Q: The target is the probable GTP-binding protein EngB from Mesoaciditogaceae: MVSMMFVKKVELDVDAHRPEAFPEPLEGEIIFAGRSNVGKSSLLNAVFGKEMARTSSEPGKTRSLLFFKVNDLYYFIDFPGYGYAKTSKVERMKWQSLIDAYFSAKRQINAIVLLIDSRIPDQRSDLEAFDFFKNMGDVLLVLTKTDKLKNAEIEKKIKIVEKDFWGARKILPVSVLRKDGLKDLDGALEEFLKS

The starting nanobody is: DVQLQESGGGLVQAGGSLRLSCAASGSTDNLIAMGWWRQAPGKEREFVARIINLGNIKLADSVKGRFTISIDSAENTLALQMNRLKPEDTAVYYCFAATWTVYWGQGTQVTVSS

Backbone model:
């Protein structure tokens, strides 16, 4: 038994390009969101313990919600990345419409995992996304790519993030490459689903 | 742009009630959520309640059973009914309204005397 991993079973259940494709709710849901190229797919694969989420090289091309069924009881939902500069106004509106439809549905949102690049934690698009998400549900901030920072720098970035992202329920530094912080992330995900 | 006007704050004795209102005007067609945060002196702003569309309600644990949130979608007017008020509820209450952009009101003071 791998007691350190919450996710025992995962499958891609639905790739929803429109609200009519959203699956019926399960016991709880966790959203994963972040800027394009923040490392969201790599983080999800680490949480799943296998390669399920695609690491696409073409940001902004796919506008869908990926519903991963976890342990037959929960959805982990991979939101499309935001903040891609070459995205047209029309594509941004489609993205926003799909996200609005998700939140307008009657779903139990246990947590919103918002990924922030630890090296640039105060980008305008991240602050705007955080302001929106914190009003929809409980936000867990995950600082990614911490392998590029010394430990003292990580602690300083956390203090900055605590100030700028007030209202976050928790802030976790993570490095998928070094496998740092993944145990804490796994525990936090389980805790949000229990509440 | 959306403009928010809060009203209904004031001074009340512990155990009493107040009803806050927040009227939204301007470009309100795409609003999906409205709600309240509050800030006590010397403390960080904290979540109180929000409603998404007409029925998806979340309340902070500290106010469940005492506060009720509702919205009149025809008027774009948000209400927070606050019952059995405690001195710990003393704060400036800020209304918000959300599309992807979040709009904030200026706040209304609620003071609960012991």
């Amino acid at each position: 038994m791998v007691s350190m991993m919450f996710v025992k079973k995962v499958e891609l259940d639905v790739d929803a390009h429109r609200p009519e494709a959203f699956p019926e709710p399960l016991e709880g849901e966790i959203i994963f969101a972040g800027r394009s190229n923040v490392g969201k797919s790599s983080l999800l694969n680490a949480v799943f313990g296998k390669e399920m989420a695609r690491t696409s090289s073409e940001p902004g091309k796919t506008r869908s919600l990926l519903f991963f069924k976890v342990n037959d009881l929960y959805y982990f939902i991979d939101f499309p990345g935001y903040g891609y500069a070459k995205t047209s106004k029309v594509e941004r509106m489609k993205w926003q419409s799909l996200i609005d439809a998700y939140f307008s549905a009657k779903r139990q949102i246990n947590a919103i995992v918002l990924l922030i690049d630890s090296r640039i934690p105060d980008q305008r698009s991240d602050l705007e996304a955080f302001d929106f998400f914190k009003n929809m549900g409980d936000v867990l901030l995950v600082l990614t790519k911490t392998d590029k920072l010394k430990n003292a720098e990580i602690e300083k970035k956390i203090k900055i993030v605590e100030k700028d992202f007030w209202g976050a329920r928790k802030i976790l530094p993570v490095s998928v490459l070094r496998k740092d912080g993944l145990k804490d992330l796994d525990g936090a995900l389980e805790e949000f689903l229990k509440s | 742009d959306v403009q928010l006007q809060e009203s209904g704050g004031g001074l009340v004795q512990a155990g009493g009630s107040l009803r806050l209102s927040c009227a939204a005007s301007g470009s309100t067609d795409n609003l999906i959520a409205m709600g309240w945060w509050r800030q006590a002196p010397g403390k960080e702003r904290e979540f109180v309640a929000r409603i998404i569309n007409l029925g998806n309600i979340k309340l902070a644990d500290s106010v469940k059973g005492r506060f009720t949130i509702s919205i009149d979608s025809a008027e774009n007017t948000l209400a927070l009914q606050m019952n059995r008020l405690k001195p710990e509820d003393t704060a400036v209450y800020y209304c918000f309204a959300a599309t992807w952009t979040v709009y904030w009101g200026q706040g209304t003071q609620v003071t609960v005397s012991s």

A: Every structure and binding outcome here is predicted, not measured.

Q: With each chain numbered sequentially, does I32→Y + G55→E + N56→Y + V102→R make the nanobody bind better?

A: No, predicted binding is far worse. Originally, binder I32 in CDR1 rests against target D100 and F132, and binder V102 in CDR3 against target D131 and F132. Larger side chains may crowd these spots, but the variant cannot be placed reliably. The starting design remains the template, the base for further edits.

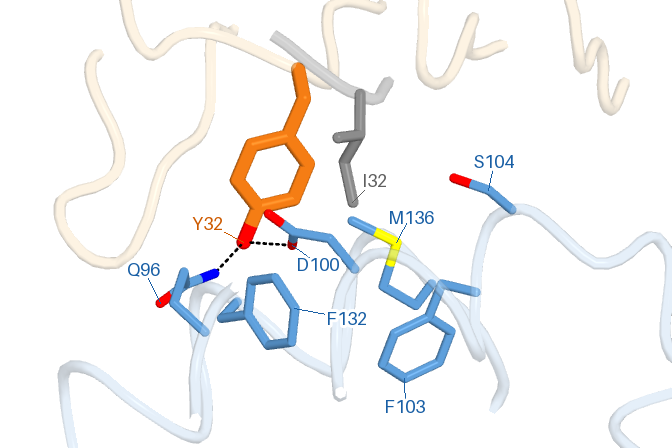
I32→Y near target D100, F132 and M136, with the old side chain gray, the new one orange and target residues blue. Each close-up shows one of several predicted models, with close polar atoms joined by dashes; the description keeps to bonds found in a majority of the models.

Q: What's the verdict on I32→K + V102→R?

A: Unfavourable, with far weaker predicted binding and no dependable pose. Positive charges might seem suited to target D100 and D131, but both replace hydrophobic neighbours of target F132, which may matter more.

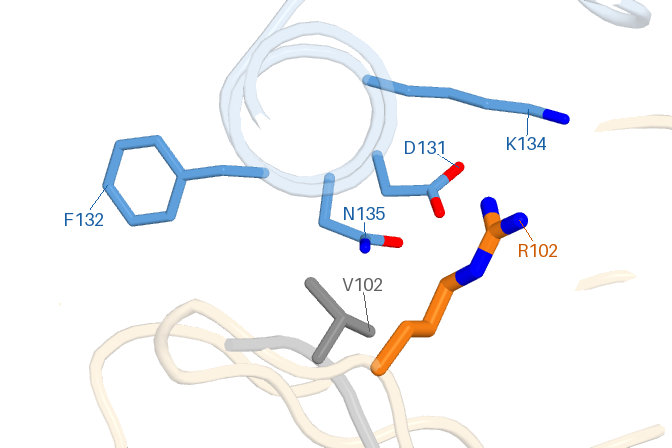
V102→R near target D131 and F132.

Q: Comment on whether T28→V + D29→S + I52→Q + W100→F favours or disfavours binding.

A: It strongly disfavours predicted binding. Binder position 52 in CDR2 trades hydrophobic contact with target M136 for a hydrogen bond to the target's F103 backbone. In CDR3, the smaller ring at 100 keeps target W95, Q96 and F132 but loses A129 and F133. Binder positions 28 and 29 make no lasting contact either way.

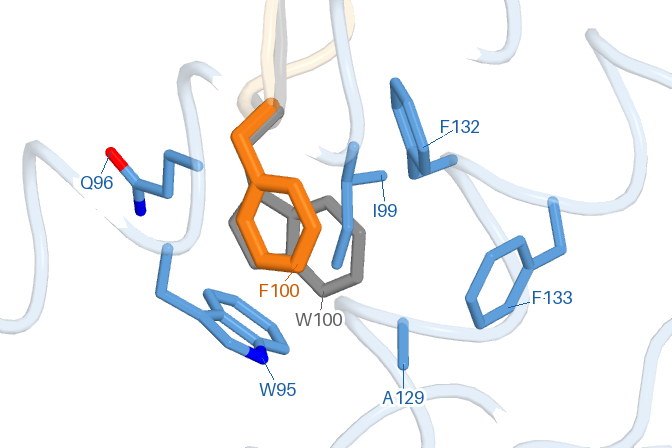
W100→F among target W95, Q96, A129, F132 and F133.

Q: Does R50→Y + F96→Q + T99→W + V102→N improve binding?

A: No, it is predicted to bind far worse, with no reliable placement. The step replaces binder R50, which hydrogen-bonds to the target backbone at N135 and M136, and two hydrophobic contact residues, F96 and V102. It also adds bulk at 99, which only grazes target F132 in the template. No single edit can be blamed.

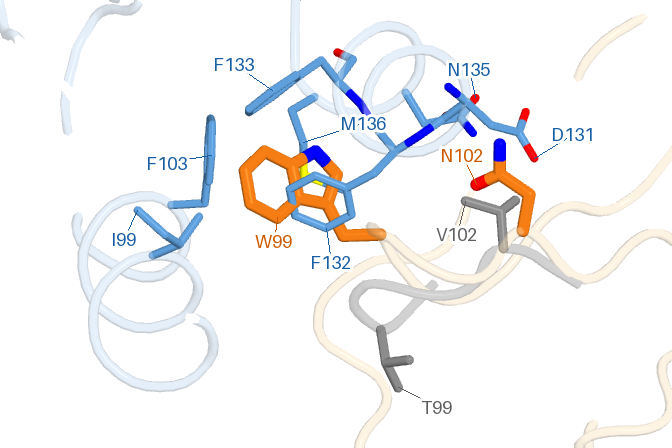
T99→W + V102→N laid onto the template's pose, near target D131, F132 and N135.

Q: What's the verdict on I32→V + R50→T + N53→P + T99→L?

A: Unfavourable, with weaker predicted binding. Binder V32 adds contact with target M136, but T50 keeps only the backbone bond to target N135, and proline gives up the hydrogen bond from binder N53 to target S104. Binder L99 stays marginal. The lost bonds may outweigh the gains.

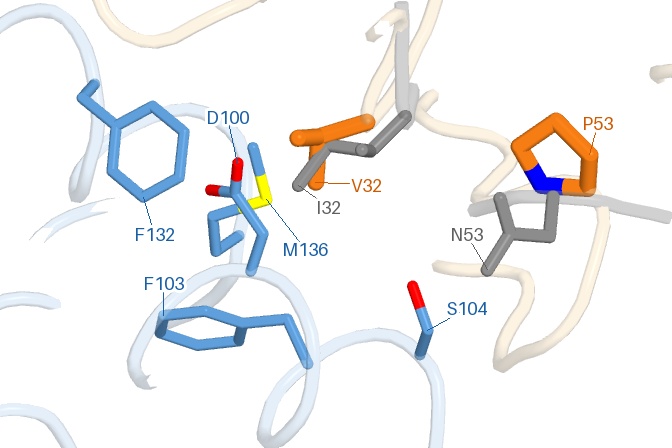
I32→V + N53→P near target D100, S104, F132 and M136.

Q: Does N30→K + G55→D favour or disfavour binding?

A: It favours predicted binding, and this becomes the template. Binder position 30 has no stable contact before or after. D55 in CDR2 now brushes the oppositely charged target K106, and the backbone of binder W100 gains a hydrogen bond to target D100. Charge attraction may help, though neither edit is tested alone.

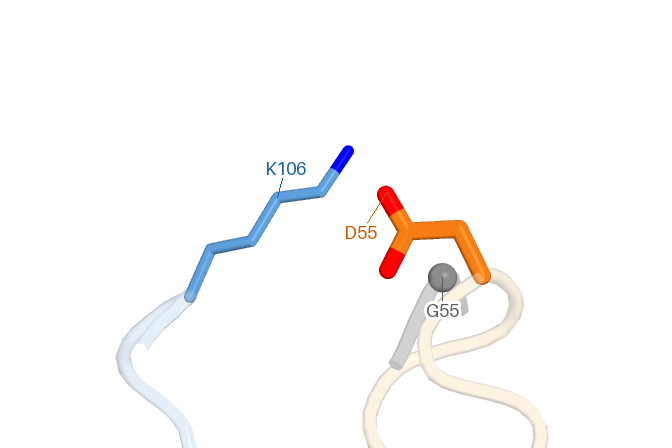
G55→D beside target K106.

Q: Does I32→L make it bind better?

A: Yes, predicted binding goes up, and L32 joins the template. Leucine keeps target D100 and F132 and also reaches M136, so its different branching seems to fit this largely hydrophobic patch better. Nearby, binder I52 and N56 gain contacts with target F103, while binder N53 loses contacts with target S104.

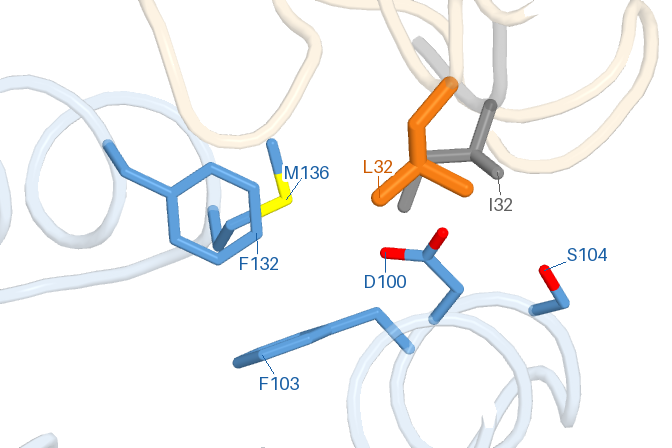
I32→L among target D100, F103, F132 and M136.

Q: What's the verdict on F96→S?

A: Unfavourable: predicted binding is far weaker. The ring of binder F96 in CDR3 lies against target N135. Serine hydrogen-bonds to that residue instead, but binder R50 loses its bond to the same residue's backbone. A small polar group apparently cannot replace the ring's broad surface.

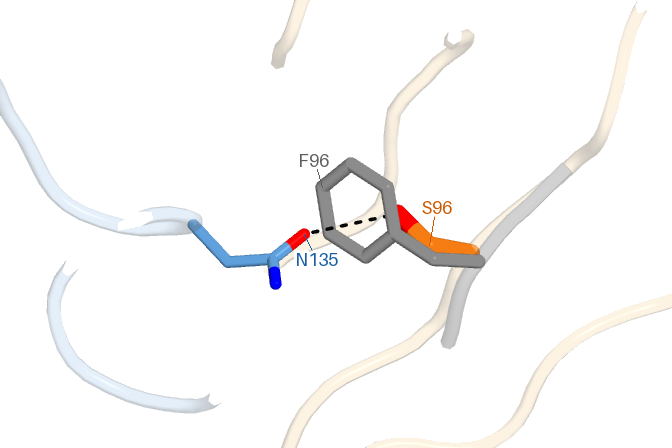
F96→S beside target N135.

Q: Comment on whether W100→F alone favours binding.

A: It disfavours predicted binding. The template's tryptophan spans target W95, E128, A129, F132 and F133, whereas phenylalanine reaches only W95 and F132. The double ring probably fills this aromatic site more completely.

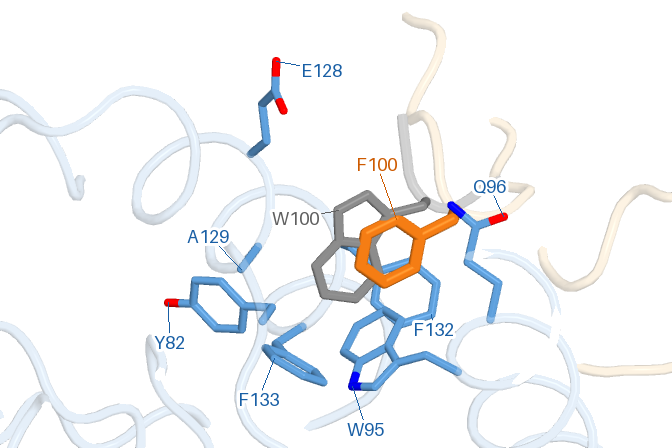
W100→F among target W95, E128, A129, F132 and F133.

Q: Does A33→R + W100→G improve binding?

A: No, modelled binding is far worse, and the pose is uncertain. Glycine removes the tryptophan side chain altogether, while arginine puts length and charge where binder A33 just skims target M136. Either could be damaging.

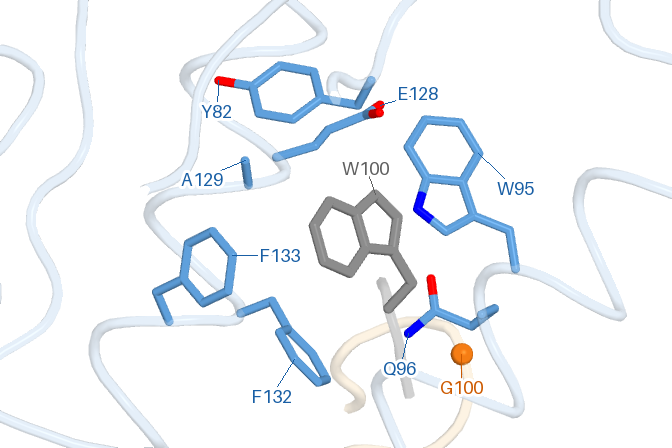
W100→G near target W95, A129, F132 and F133.

Q: What's the verdict on R50→Q + I52→V + F96→Y + V102→F?

A: Unfavourable, with far weaker computed binding. The step shortens two CDR2 side chains that meet target M136 and enlarges two CDR3 side chains lying against target N135 and F132. Gaps and crowding are plausible, but there is no trustworthy pose to show either.

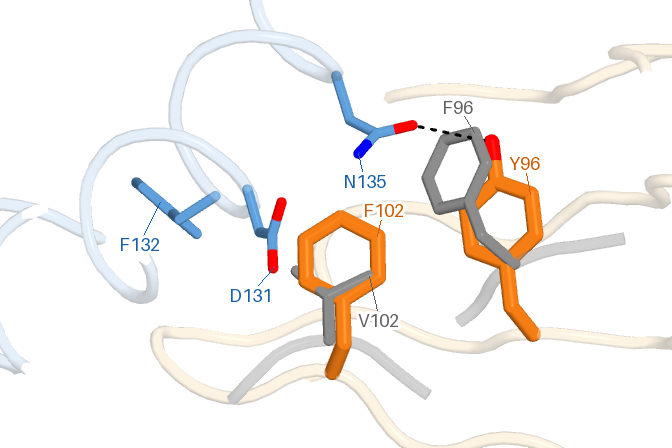
V102→F + F96→Y near target D131, F132 and N135.

Q: Does K58→R favour or disfavour binding?

A: It does neither in the prediction, so the template stays. Binder K58 in CDR2 hardly reaches target D138, while arginine forms a salt bridge with it and leans on target G137. The added contacts bring no clear benefit.

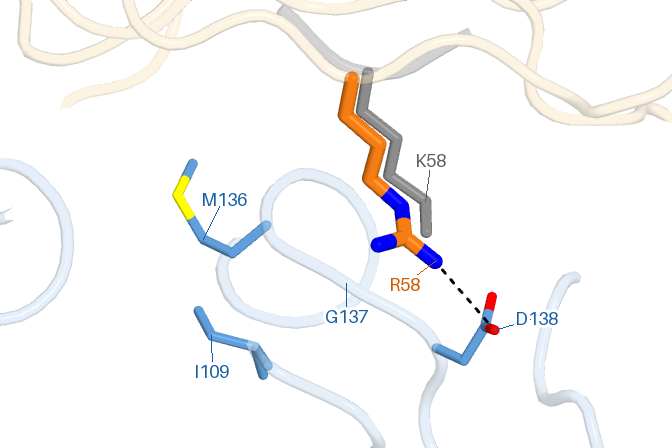
K58→R near target G137 and D138.

Q: Does L31→I + L54→T + K58→R + T101→P make it bind better?

A: Yes, predicted binding goes up, and all four enter the template. Binder R58 again pairs with target D138, while I31, T54 and P101 make no lasting contact. Binder A98 now meets target F132, and binder W100 gains a hydrogen bond to target D100 while leaving E128, A129 and F133. Proline might reshape CDR3, but the contacts don't establish the cause.

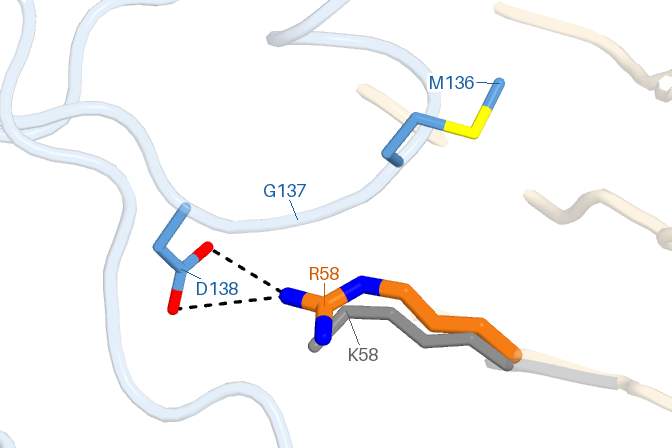
K58→R near target M136, G137 and D138.

Q: What's the verdict on the reversal, R58→K?

A: Neutral: predicted binding is about the same, and the template keeps R58. Lysine loses the salt bridge to target D138 at no evident cost, suggesting that the previous gain comes from among the other three edits.

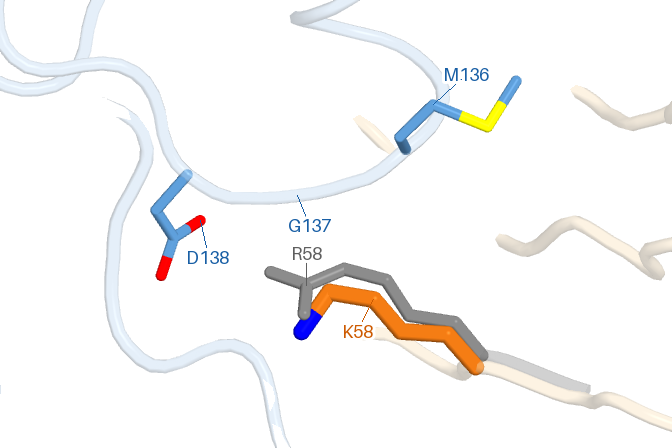
R58→K near target M136, G137 and D138.

Q: Comment on whether F96→S favours binding in this template.

A: It disfavours predicted binding, plainly though less severely than before. Serine again swaps ring contact with target N135 for a hydrogen bond, and binder I52 again loses target F103. The ring may help seat the wider interface.

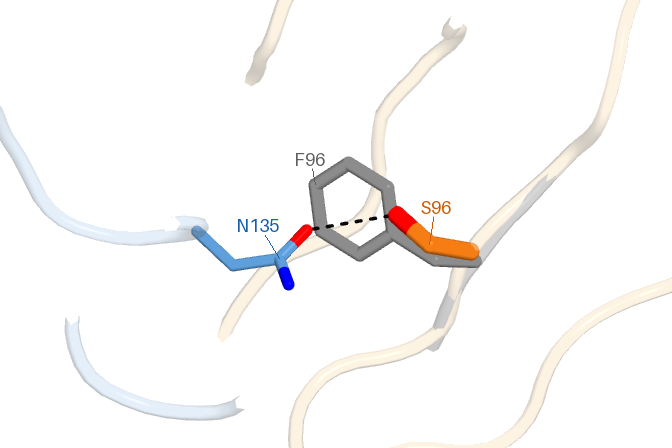
F96→S next to target N135.

Q: Does L32→Y + F96→K improve binding?

A: No, it is expected to bind far worse, and no convincing pose emerges. Tyrosine may be too bulky for leucine's place by target F132 and M136, and lysine replaces the ring against target N135 with a flexible, charged chain.

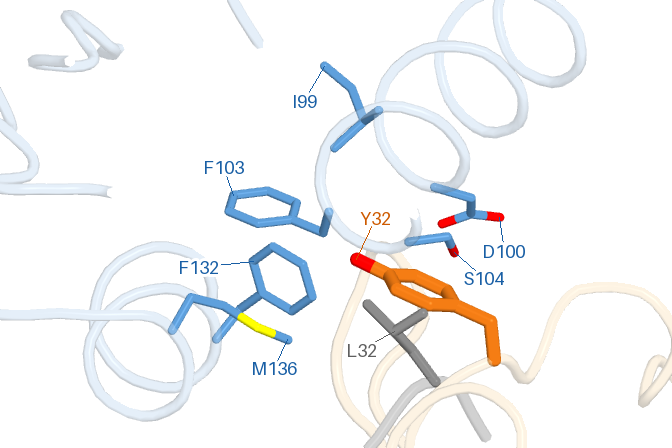
L32→Y among target D100, F103, F132 and M136.

Q: What's the verdict on L32→I + I52→L + N53→T + F96→Y?

A: Unfavourable, with far weaker predicted binding despite the conservative chemistry. Binder I32 and Y96 keep the same partners, but L52 only grazes target F103 and M136, and T53 loses the hydrogen bond to target S104. Binder R50 and W100 also lose hydrogen bonds. Small changes in shape may add up.

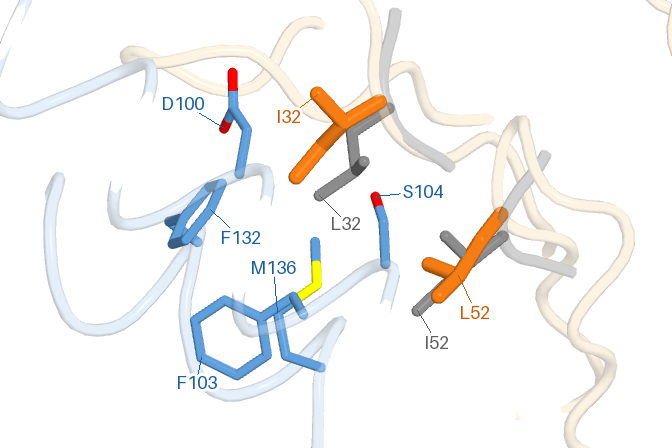
L32→I + I52→L near target D100, F103, F132 and M136.

Q: Does L32→R + D55→E favour or disfavour binding?

A: It strongly disfavours predicted binding. Binder E55 preserves the salt bridge that D55 makes with target K106 in this template. Binder R32 gains one with target D100 but loses F132 and M136, so the missing hydrophobic contact is the likelier cause.

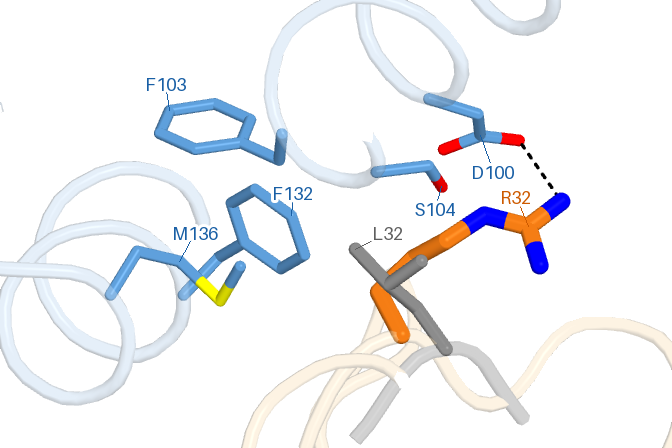
L32→R near target D100, F132 and M136.

Q: Which design is best overall?

A: The template carrying N30→K + L31→I + I32→L + L54→T + G55→D + K58→R + T101→P, which has a confidently modelled interface and is predicted to bind far better than the start: DVQLQESGGGLVQAGGSLRLSCAASGSTDKILAMGWWRQAPGKEREFVARIINTDNIRLADSVKGRFTISIDSAENTLALQMNRLKPEDTAVYYCFAATWPVYWGQGTQVTVSS

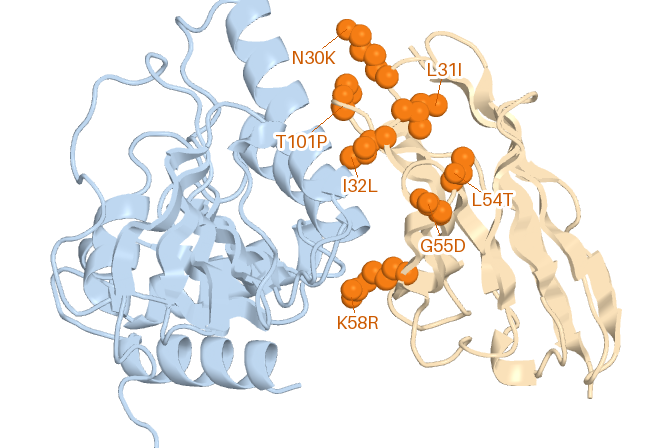
The final complex, with the target pale blue, the binder pale orange and side chains that differ from the start as orange spheres.

Q: So what does this target want from a binder?

A: The predictions favour well-fitted hydrophobic cover over the target's helical surface around F132, N135 and M136. Single edits give the clearest evidence: leucine over isoleucine at binder position 32, phenylalanine over serine at 96, and tryptophan over phenylalanine at 100.

They also favour keeping binder I52 and V102 as compact hydrophobic contacts and R50 and N53 as hydrogen-bond partners, though these change only in combinations. Binder framework residues W37, R45 and W104 meet target W166 and are untested. An acidic residue at binder position 55 may help opposite target K106, while lysine and arginine serve about equally at 58.

The predictions argue against shrinking the binder's rings at 96 and 100, and every combination placing a charged or bulky residue at 32 or 102 fares far worse. Here, a new salt bridge or hydrogen bond does not appear to repay the loss of a central hydrophobic contact.